Client: The target is a Sel1 repeat family protein from unclassified Acidobacteriota: MPAAEAPGQPSLSGNTSRQKTSLSAPQLWVLVQAGNSNAAAALAELYIKGDGVAQNCTQARLLLLVASEKGNAVAIKRLAELDKTGCPPN

The starting minibinder has 84 residues: SNEEHAKHFLRVLRIGARYVRKEVRKIVARGKTEEARREIRQLLKDFVPAIKEIIAHAPEELQPIKEKNLEKVIKELEEFIKEQ

The two are predicted to dock like this:
Amino acid sequence: MPAAEAPGQPSLSGNTSRQKTSLSAPQLWVLVQAGNSNAAAALAELYIKGDGVAQNCTQARLLLLVASEKGNAVAIKRLAELDKTGCPPN
Amino acid sequence: SNEEHAKHFLRVLRIGARYVRKEVRKIVARGKTEEARREIRQLLKDFVPAIKEIIAHAPEELQPIKEKNLEKVIKELEEFIKEQ
């Protein structure tokens, strides 16, 4: 279950958008449900790669769209890349 | 809070529905063919499980409200598709 009182803008392990996250999909889902757009972009990467979750490019795109609408620069760029190249074959 | 989770979910539904409508319009713009109809069916089949996974990660007490709103959005998307 996600923690309802968790901060809305966590900085886990101090990583930035330029580095791979070490967080698992369940951990990222908690942050996403709290509205964290950096977590949504990171979780989308796990779905693109099929890392710890079955690859799901529709899920990844939805997560990136949500983060994009909040102005997340990483998500905006990644969504444009997906639109050009598509999801990698599984 | 439940209020913040609900607002986030409603935003996700709005964004997802807008995406589906935009994609349907693009597909139809290329021609109203059997291929276009297959693409639209597949788009909706992919969208529903993606939203359901988001619901599954939300607090349990919000599940009935989220399921109801999802059903409403799906119905609205199906009507939109019929009009295209």

Where do they meet?

Consultant: On a mostly helical site. The target's W29, L62, L63, L65 and V66 form a hydrophobic patch, bordered by Q33, Y47, T58, Q59 and E69. The binder covers it with helix 1, using positions from 5 to 19, and helix 2, using positions from 46 to 57. All structures and binding outcomes here are computer predictions, not measurements.

Client: With the starting binder as our template, meaning the best design so far, what does the replacement E53D do?

Consultant: E53, on helix 2, rests against the target's W29 and Y47 and hydrogen bonds to Y47 and Q59. The replacement is predicted to destabilize the complex. Aspartate keeps both bonds but loses the packing, probably because it is one carbon shorter.

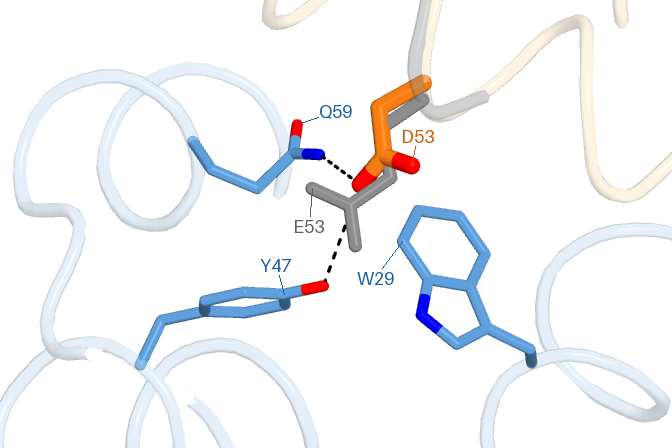
E53D, with the old side chain gray, the new one orange, and target residues W29, Y47 and Q59 blue. Only one of the repeated predictions is pictured each time, with dashes for its possible hydrogen bonds; the text follows the consensus of the predictions, so the two can differ.

Client: What about A50K, E53Y and I54L together?

Consultant: On either side of E53, A50 meets the target's T58 and Q59, and I54 its W29 and L62. This mutant is expected to be a much weaker binder. It has no reliable modelled pose, so contacts cannot identify the cause.

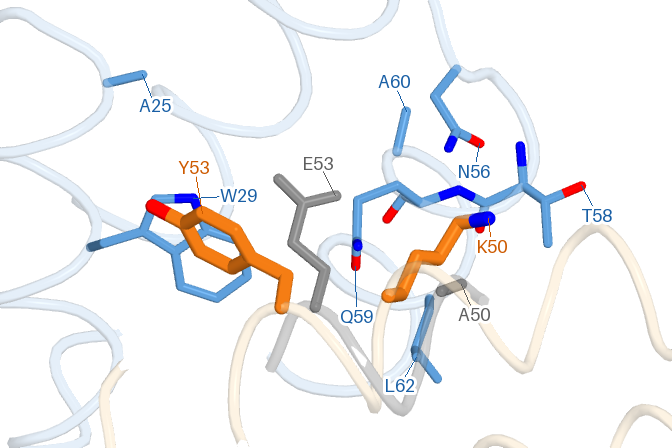
E53Y and A50K overlaid on the template's pose, near target W29, T58 and Q59.

Client: And Y19W, F47L and I54L?

Consultant: Y19, on helix 1, lies against the target's R61 and L65, F47 grazes T58, and I54 spans W29 and L62. The predicted effect is strongly negative. W19 and L47 both pack against T58, but L54 loses L62 and a backbone hydrogen bond to Q33. Those losses may matter, though no replacement is isolated.

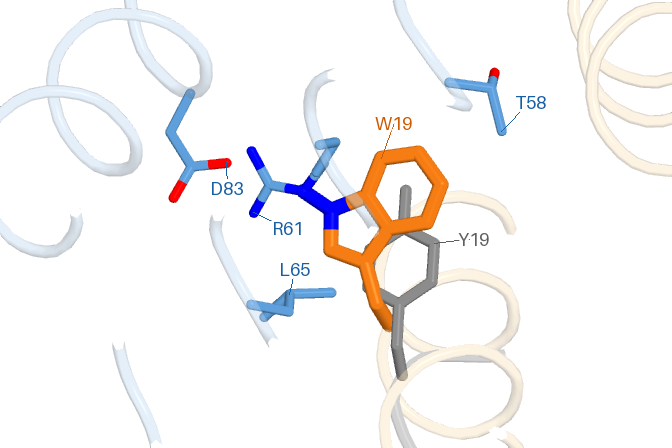
Y19W beside target T58, R61 and L65.

Client: How does I54Y fare alone?

Consultant: It replaces that same isoleucine between the target's W29 and L62, and is predicted to stabilize the complex. Tyrosine keeps the old contacts and adds V32 and L63, suggesting that its ring covers the hydrophobic patch more fully. This mutant becomes the template.

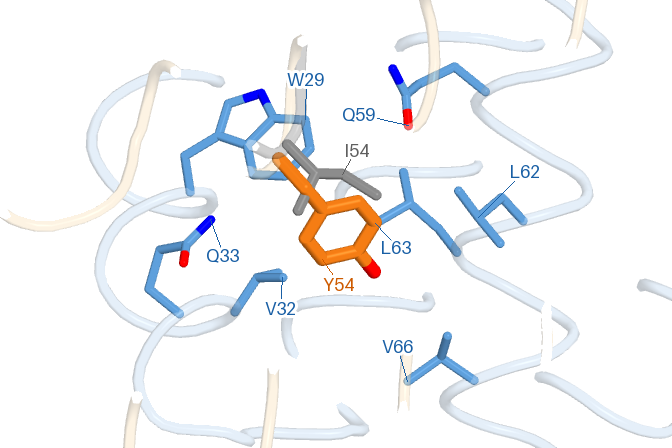
I54Y among target W29, V32, L62 and L63.

Client: Suppose we add H8Q, D46N and A50P.

Consultant: H8 hydrogen bonds to the target's V32 backbone and touches Q33 and G35, while D46 and A50 both meet T58. The predicted effect is neutral, so the template stays. P50 gains target L62, whereas Q8 keeps only G35 and N46 loosens from T58. Gains and losses may cancel.

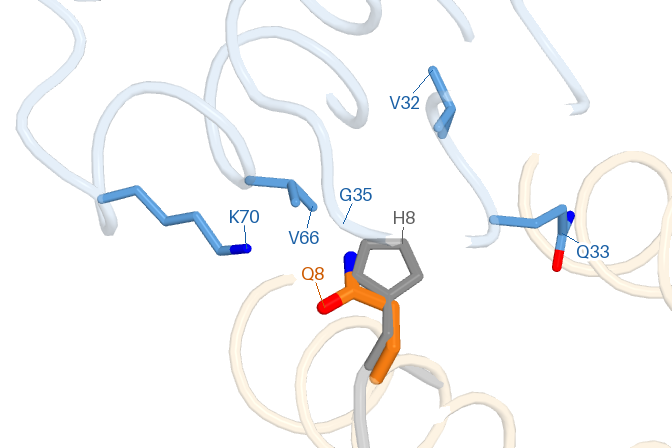
H8Q near target V32, Q33 and G35.

Client: What of H5L, V12F and Y19W, all on helix 1?

Consultant: H5 touches the target's Q33, V12 its L62 and V66, and Y19 its R61 and L65. This mutant is expected to be a stronger binder and becomes the template. F12 adds target L63 and W19 adds T58 and L62, while L5 only skims Q33 and A34. Larger rings plausibly bury more nonpolar surface, but this comparison cannot divide the credit.

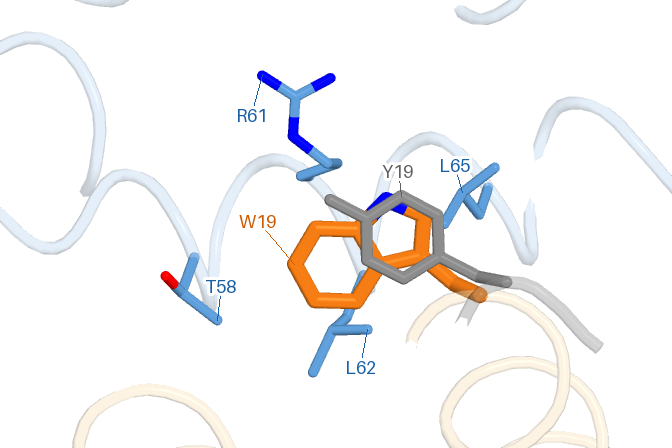
Y19W with target T58, R61, L62 and L65.

Client: What happens with R18L?

Consultant: R18 forms a salt bridge with the target's E69. Replacing it is expected to neither help nor hurt, and the template keeps arginine. Leucine makes no lasting target contact, so the bridge seems to contribute little, as is common where water competes for the charges.

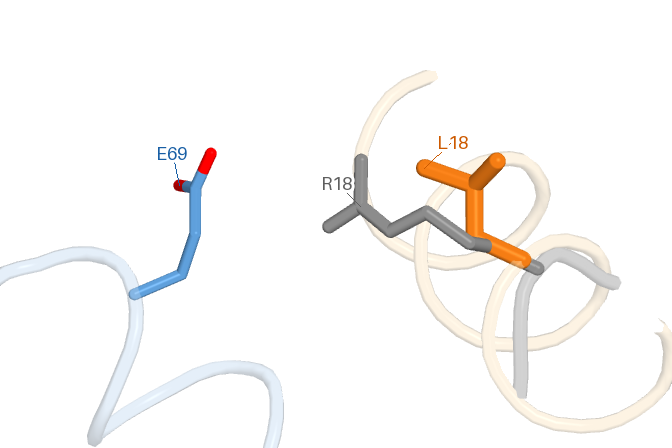
R18L near target E69.

Client: And F12Y, D46S and A50E?

Consultant: F12 sits on the target's L62, L63 and V66, D46 on T58, and A50 on Q59. The combination is expected to hurt. Y12 and E50 gain hydrogen bonds to Q59, while S46 and W19 ease away from T58. The new bonds may not repay the cost of stripping water from polar groups.

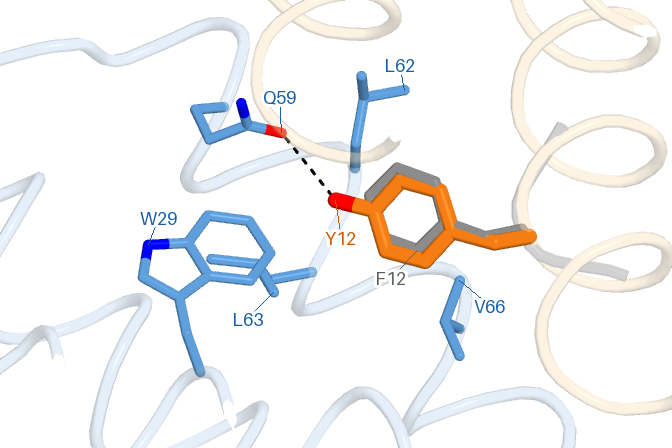
F12Y amid target Q59, L62, L63 and V66.

Client: What does I51Y do?

Consultant: I51, on helix 2, has no persistent target contact in this template. The predicted effect is negative. Tyrosine makes none either, so the contacts don't explain it; perhaps its bulk disturbs the binder's own packing.

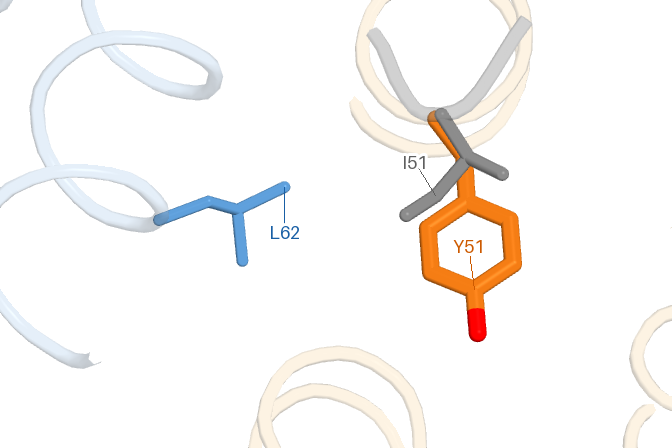
I51Y near target L62.

Client: How about R11A, F47H and A58M?

Consultant: The binder's F47 rests on the target's L62. R11 only brushes E69 and K70, and A58, in a binder loop, brushes Q33. The mutant is predicted to destabilize the complex greatly. H47 scarcely reaches L62, A11 has no stable contact, and M58 stays marginal. A more polar ring beside L62 could be responsible, though it is not isolated.

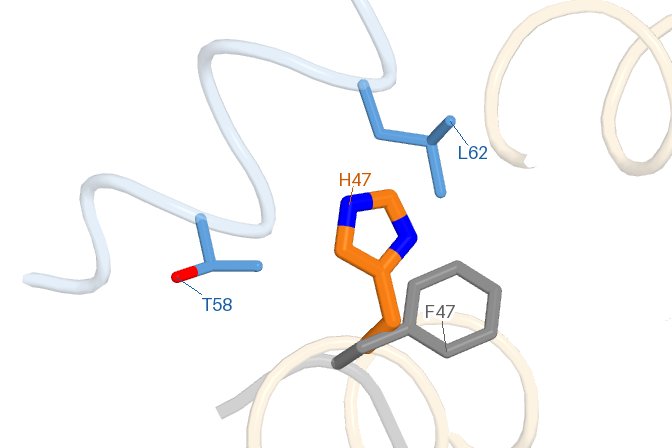
F47H beside target T58 and L62.

Client: And R11I, A50Y and Y54D?

Consultant: R11 is peripheral, A50 sits against the target's Q59, and Y54 now engages W29 and Q33. These replacements are expected to hurt badly. No dependable pose emerges, so it is only an inference that trading a ring for a charge beside W29 is costly.

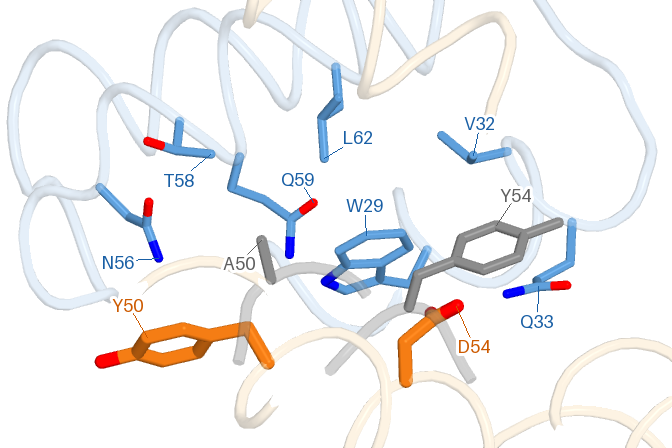
A50Y and Y54D overlaid on the template's pose, near target W29, Q33 and Q59.

Client: What about F12W, I15V and D46Y?

Consultant: F12 covers the target's L62, L63 and V66, I15 its L65, V66 and E69, and D46 its T58. A far weaker binder is expected, with no trustworthy pose. Resizing three contacting side chains at once may spoil the fit.

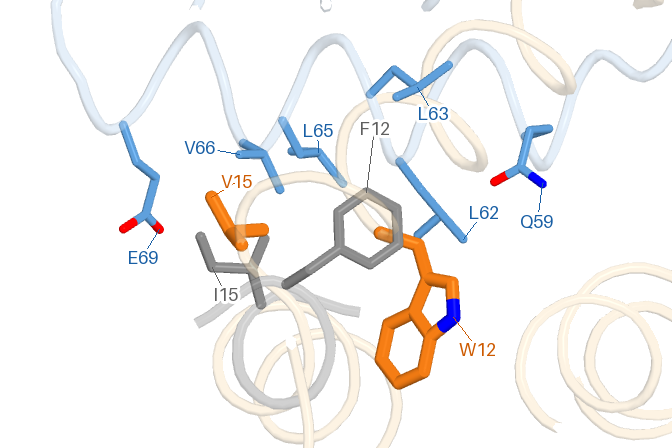
F12W and I15V overlaid on the template's pose, near target L62, L65 and V66.

Client: How do F12E, A50G and E53M fare?

Consultant: F12 lies on the hydrophobic patch, A50 meets the target's Q59, and E53 bonds to its Y47 and Q59. The predicted effect is severely negative, and the pose is uncertain. Each could contribute: glutamate brings charge to a nonpolar surface, glycine tends to loosen helices, and methionine cannot replace those hydrogen bonds.

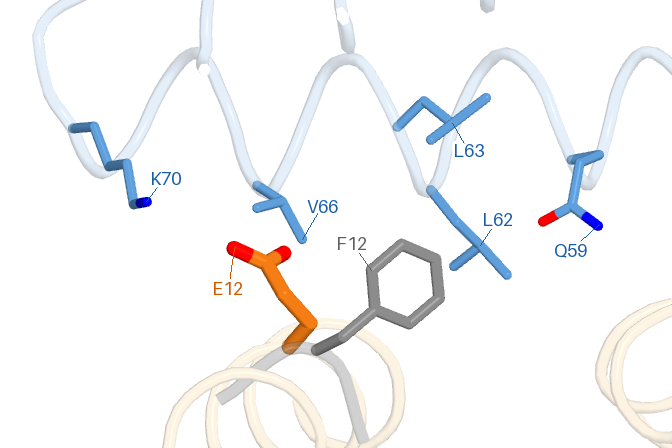
F12E overlaid on the template's pose, near target L62, L63 and V66.

Client: What if we make G16Y?

Consultant: G16, on helix 1, just grazes the target's L62. The replacement is predicted to destabilize the complex. Tyrosine reaches L62 and bonds to Q59, but the binder's F12 loses L62 and E53 loses its bond to Q59. The new ring seems to displace existing contacts.

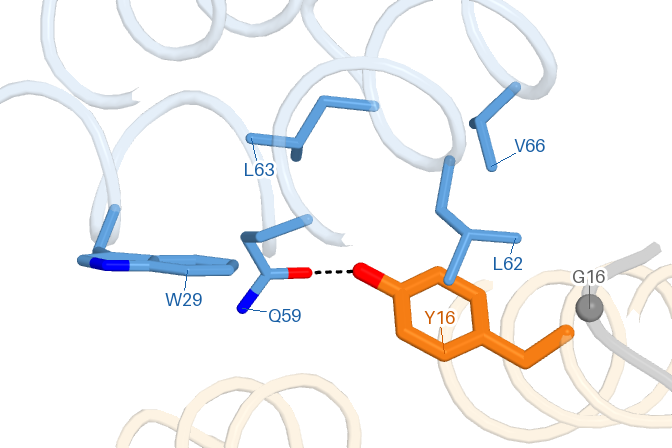
G16Y near target W29, Q59 and L62.

Client: And F47D alone?

Consultant: The binder's F47 leans on the target's L62. This mutant is expected to be a much weaker binder, and no pose is convincing. Here one replacement accounts for the loss, suggesting that the position needs a hydrophobic side chain, whether for L62 or for the binder's own core.

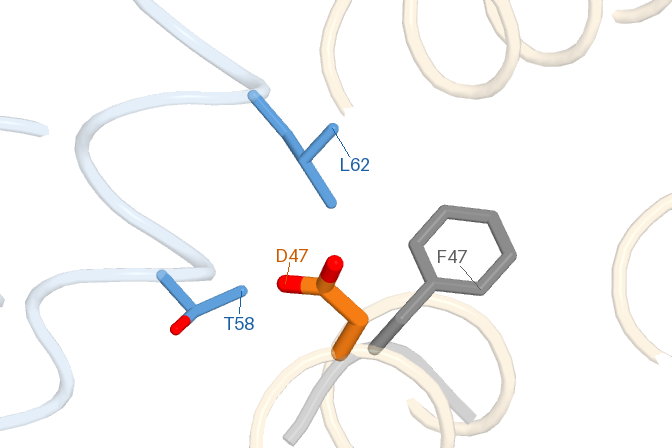
F47D near target T58 and L62.

Client: What do L5Y, H8Y and F12V do?

Consultant: L5 skims the target's Q33 and A34, H8 now meets A34 and G35, and F12 spans L62, L63 and V66. The set is expected to hurt. The tyrosines hydrogen bond to Q33 and the V32 backbone, but V12 retains only V66. Lost hydrophobic coverage may outweigh the new bonds.

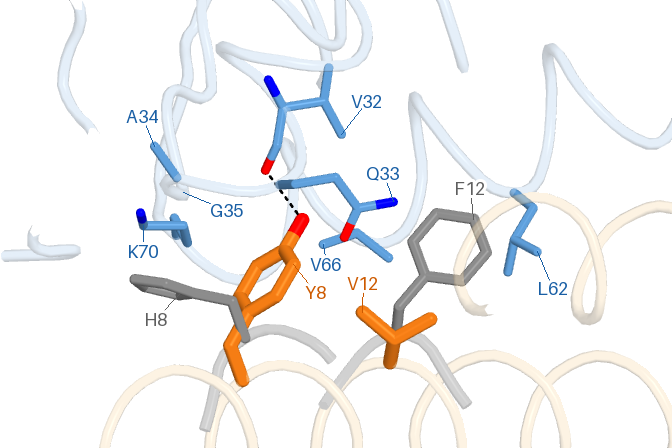
H8Y and F12V with target V32, L62 and V66.

Client: What about going back with W19Y?

Consultant: W19 contacts the target's T58, R61, L62 and L65. The predicted effect is neutral, and tryptophan stays. Tyrosine keeps all but T58, so either ring seems sufficient. The earlier helix 1 gain therefore probably owes more to V12F or H5L.

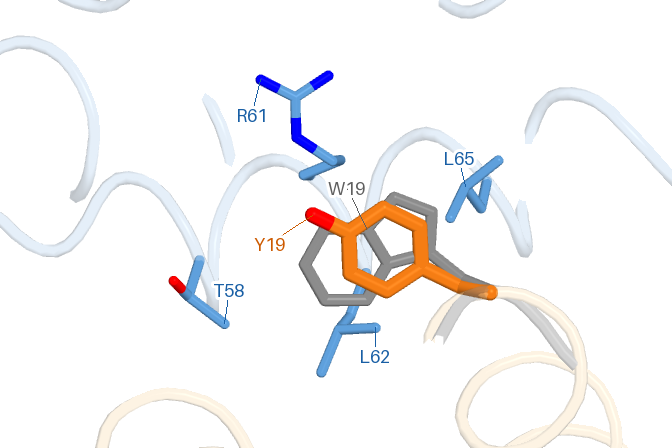
W19Y beside target T58, R61, L62 and L65.

Client: And H8Q, F12W and E53G?

Consultant: H8 bonds to the target's A34 backbone, F12 covers the hydrophobic patch, and E53 bonds to target Y47 and Q59. The mutant is predicted to destabilize the complex sharply. W12 keeps its packing and adds target W29, but Q8 and G53 make only glancing contact. Losing their hydrogen bonds, or placing glycine in a helix, may be the cost.

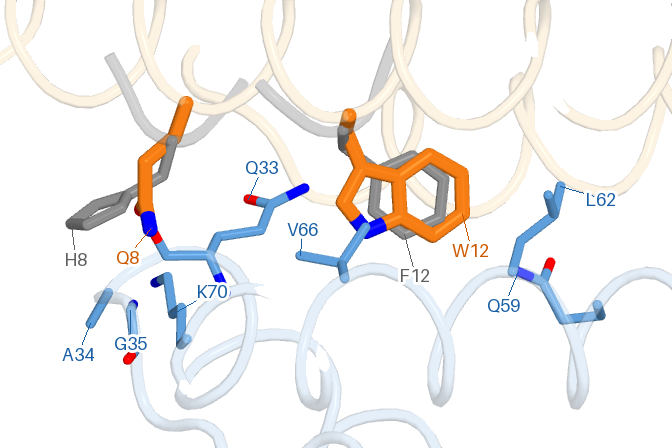
F12W and H8Q near target A34, G35, L62 and V66.

Client: What does H8N do?

Consultant: H8 packs against the target's A34 and G35 and bonds to the A34 backbone. The replacement is expected to help, and this mutant becomes the template. Asparagine bonds to the target's Q33 backbone instead, and the binder's L5 settles onto Q33. The smaller polar side chain may seat this end of helix 1 better.

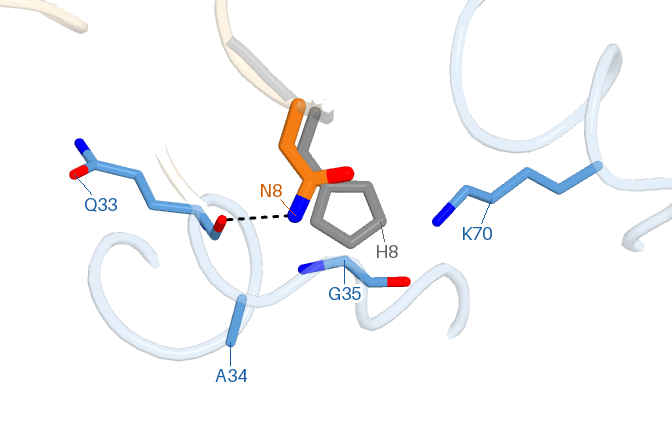
H8N beside target Q33, A34 and G35.

Client: Which design is best overall?

Consultant: The one carrying H5L, H8N, V12F, Y19W and I54Y: SNEELAKNFLRFLRIGARWVRKEVRKIVARGKTEEARREIRQLLKDFVPAIKEYIAHAPEELQPIKEKNLEKVIKELEEFIKEQ

It is expected to be a much stronger binder than the starting design, and its interface is modelled with confidence.

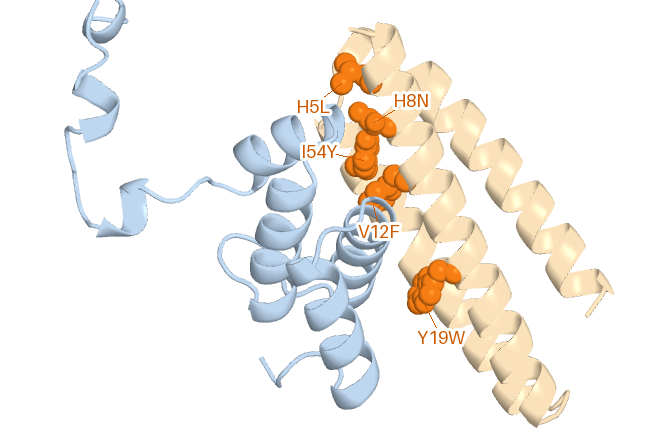
The final complex, with the target pale blue, the binder pale orange, and side chains that differ from the start as orange spheres.

Client: So what does this target want from a binder?

Consultant: The predictions favor aromatic coverage of the target's hydrophobic patch, from binder F12, F47, Y54 and either tryptophan or tyrosine at 19, with I15 alongside. Single replacements support F47 and Y54, while the case for F12 rests on combined ones. At the rim, they favor asparagine at 8 for the target's Q33 backbone and glutamate at 53 for its Y47. The binder's R18 salt bridge looks dispensable.

They argue against aspartate at 47 or 53, tyrosine at 16 or 51 and, less directly, charge at 12 or 54. Extra hydrogen bonds alone are a poor guide, since several mutants gain them and are still predicted to bind more weakly.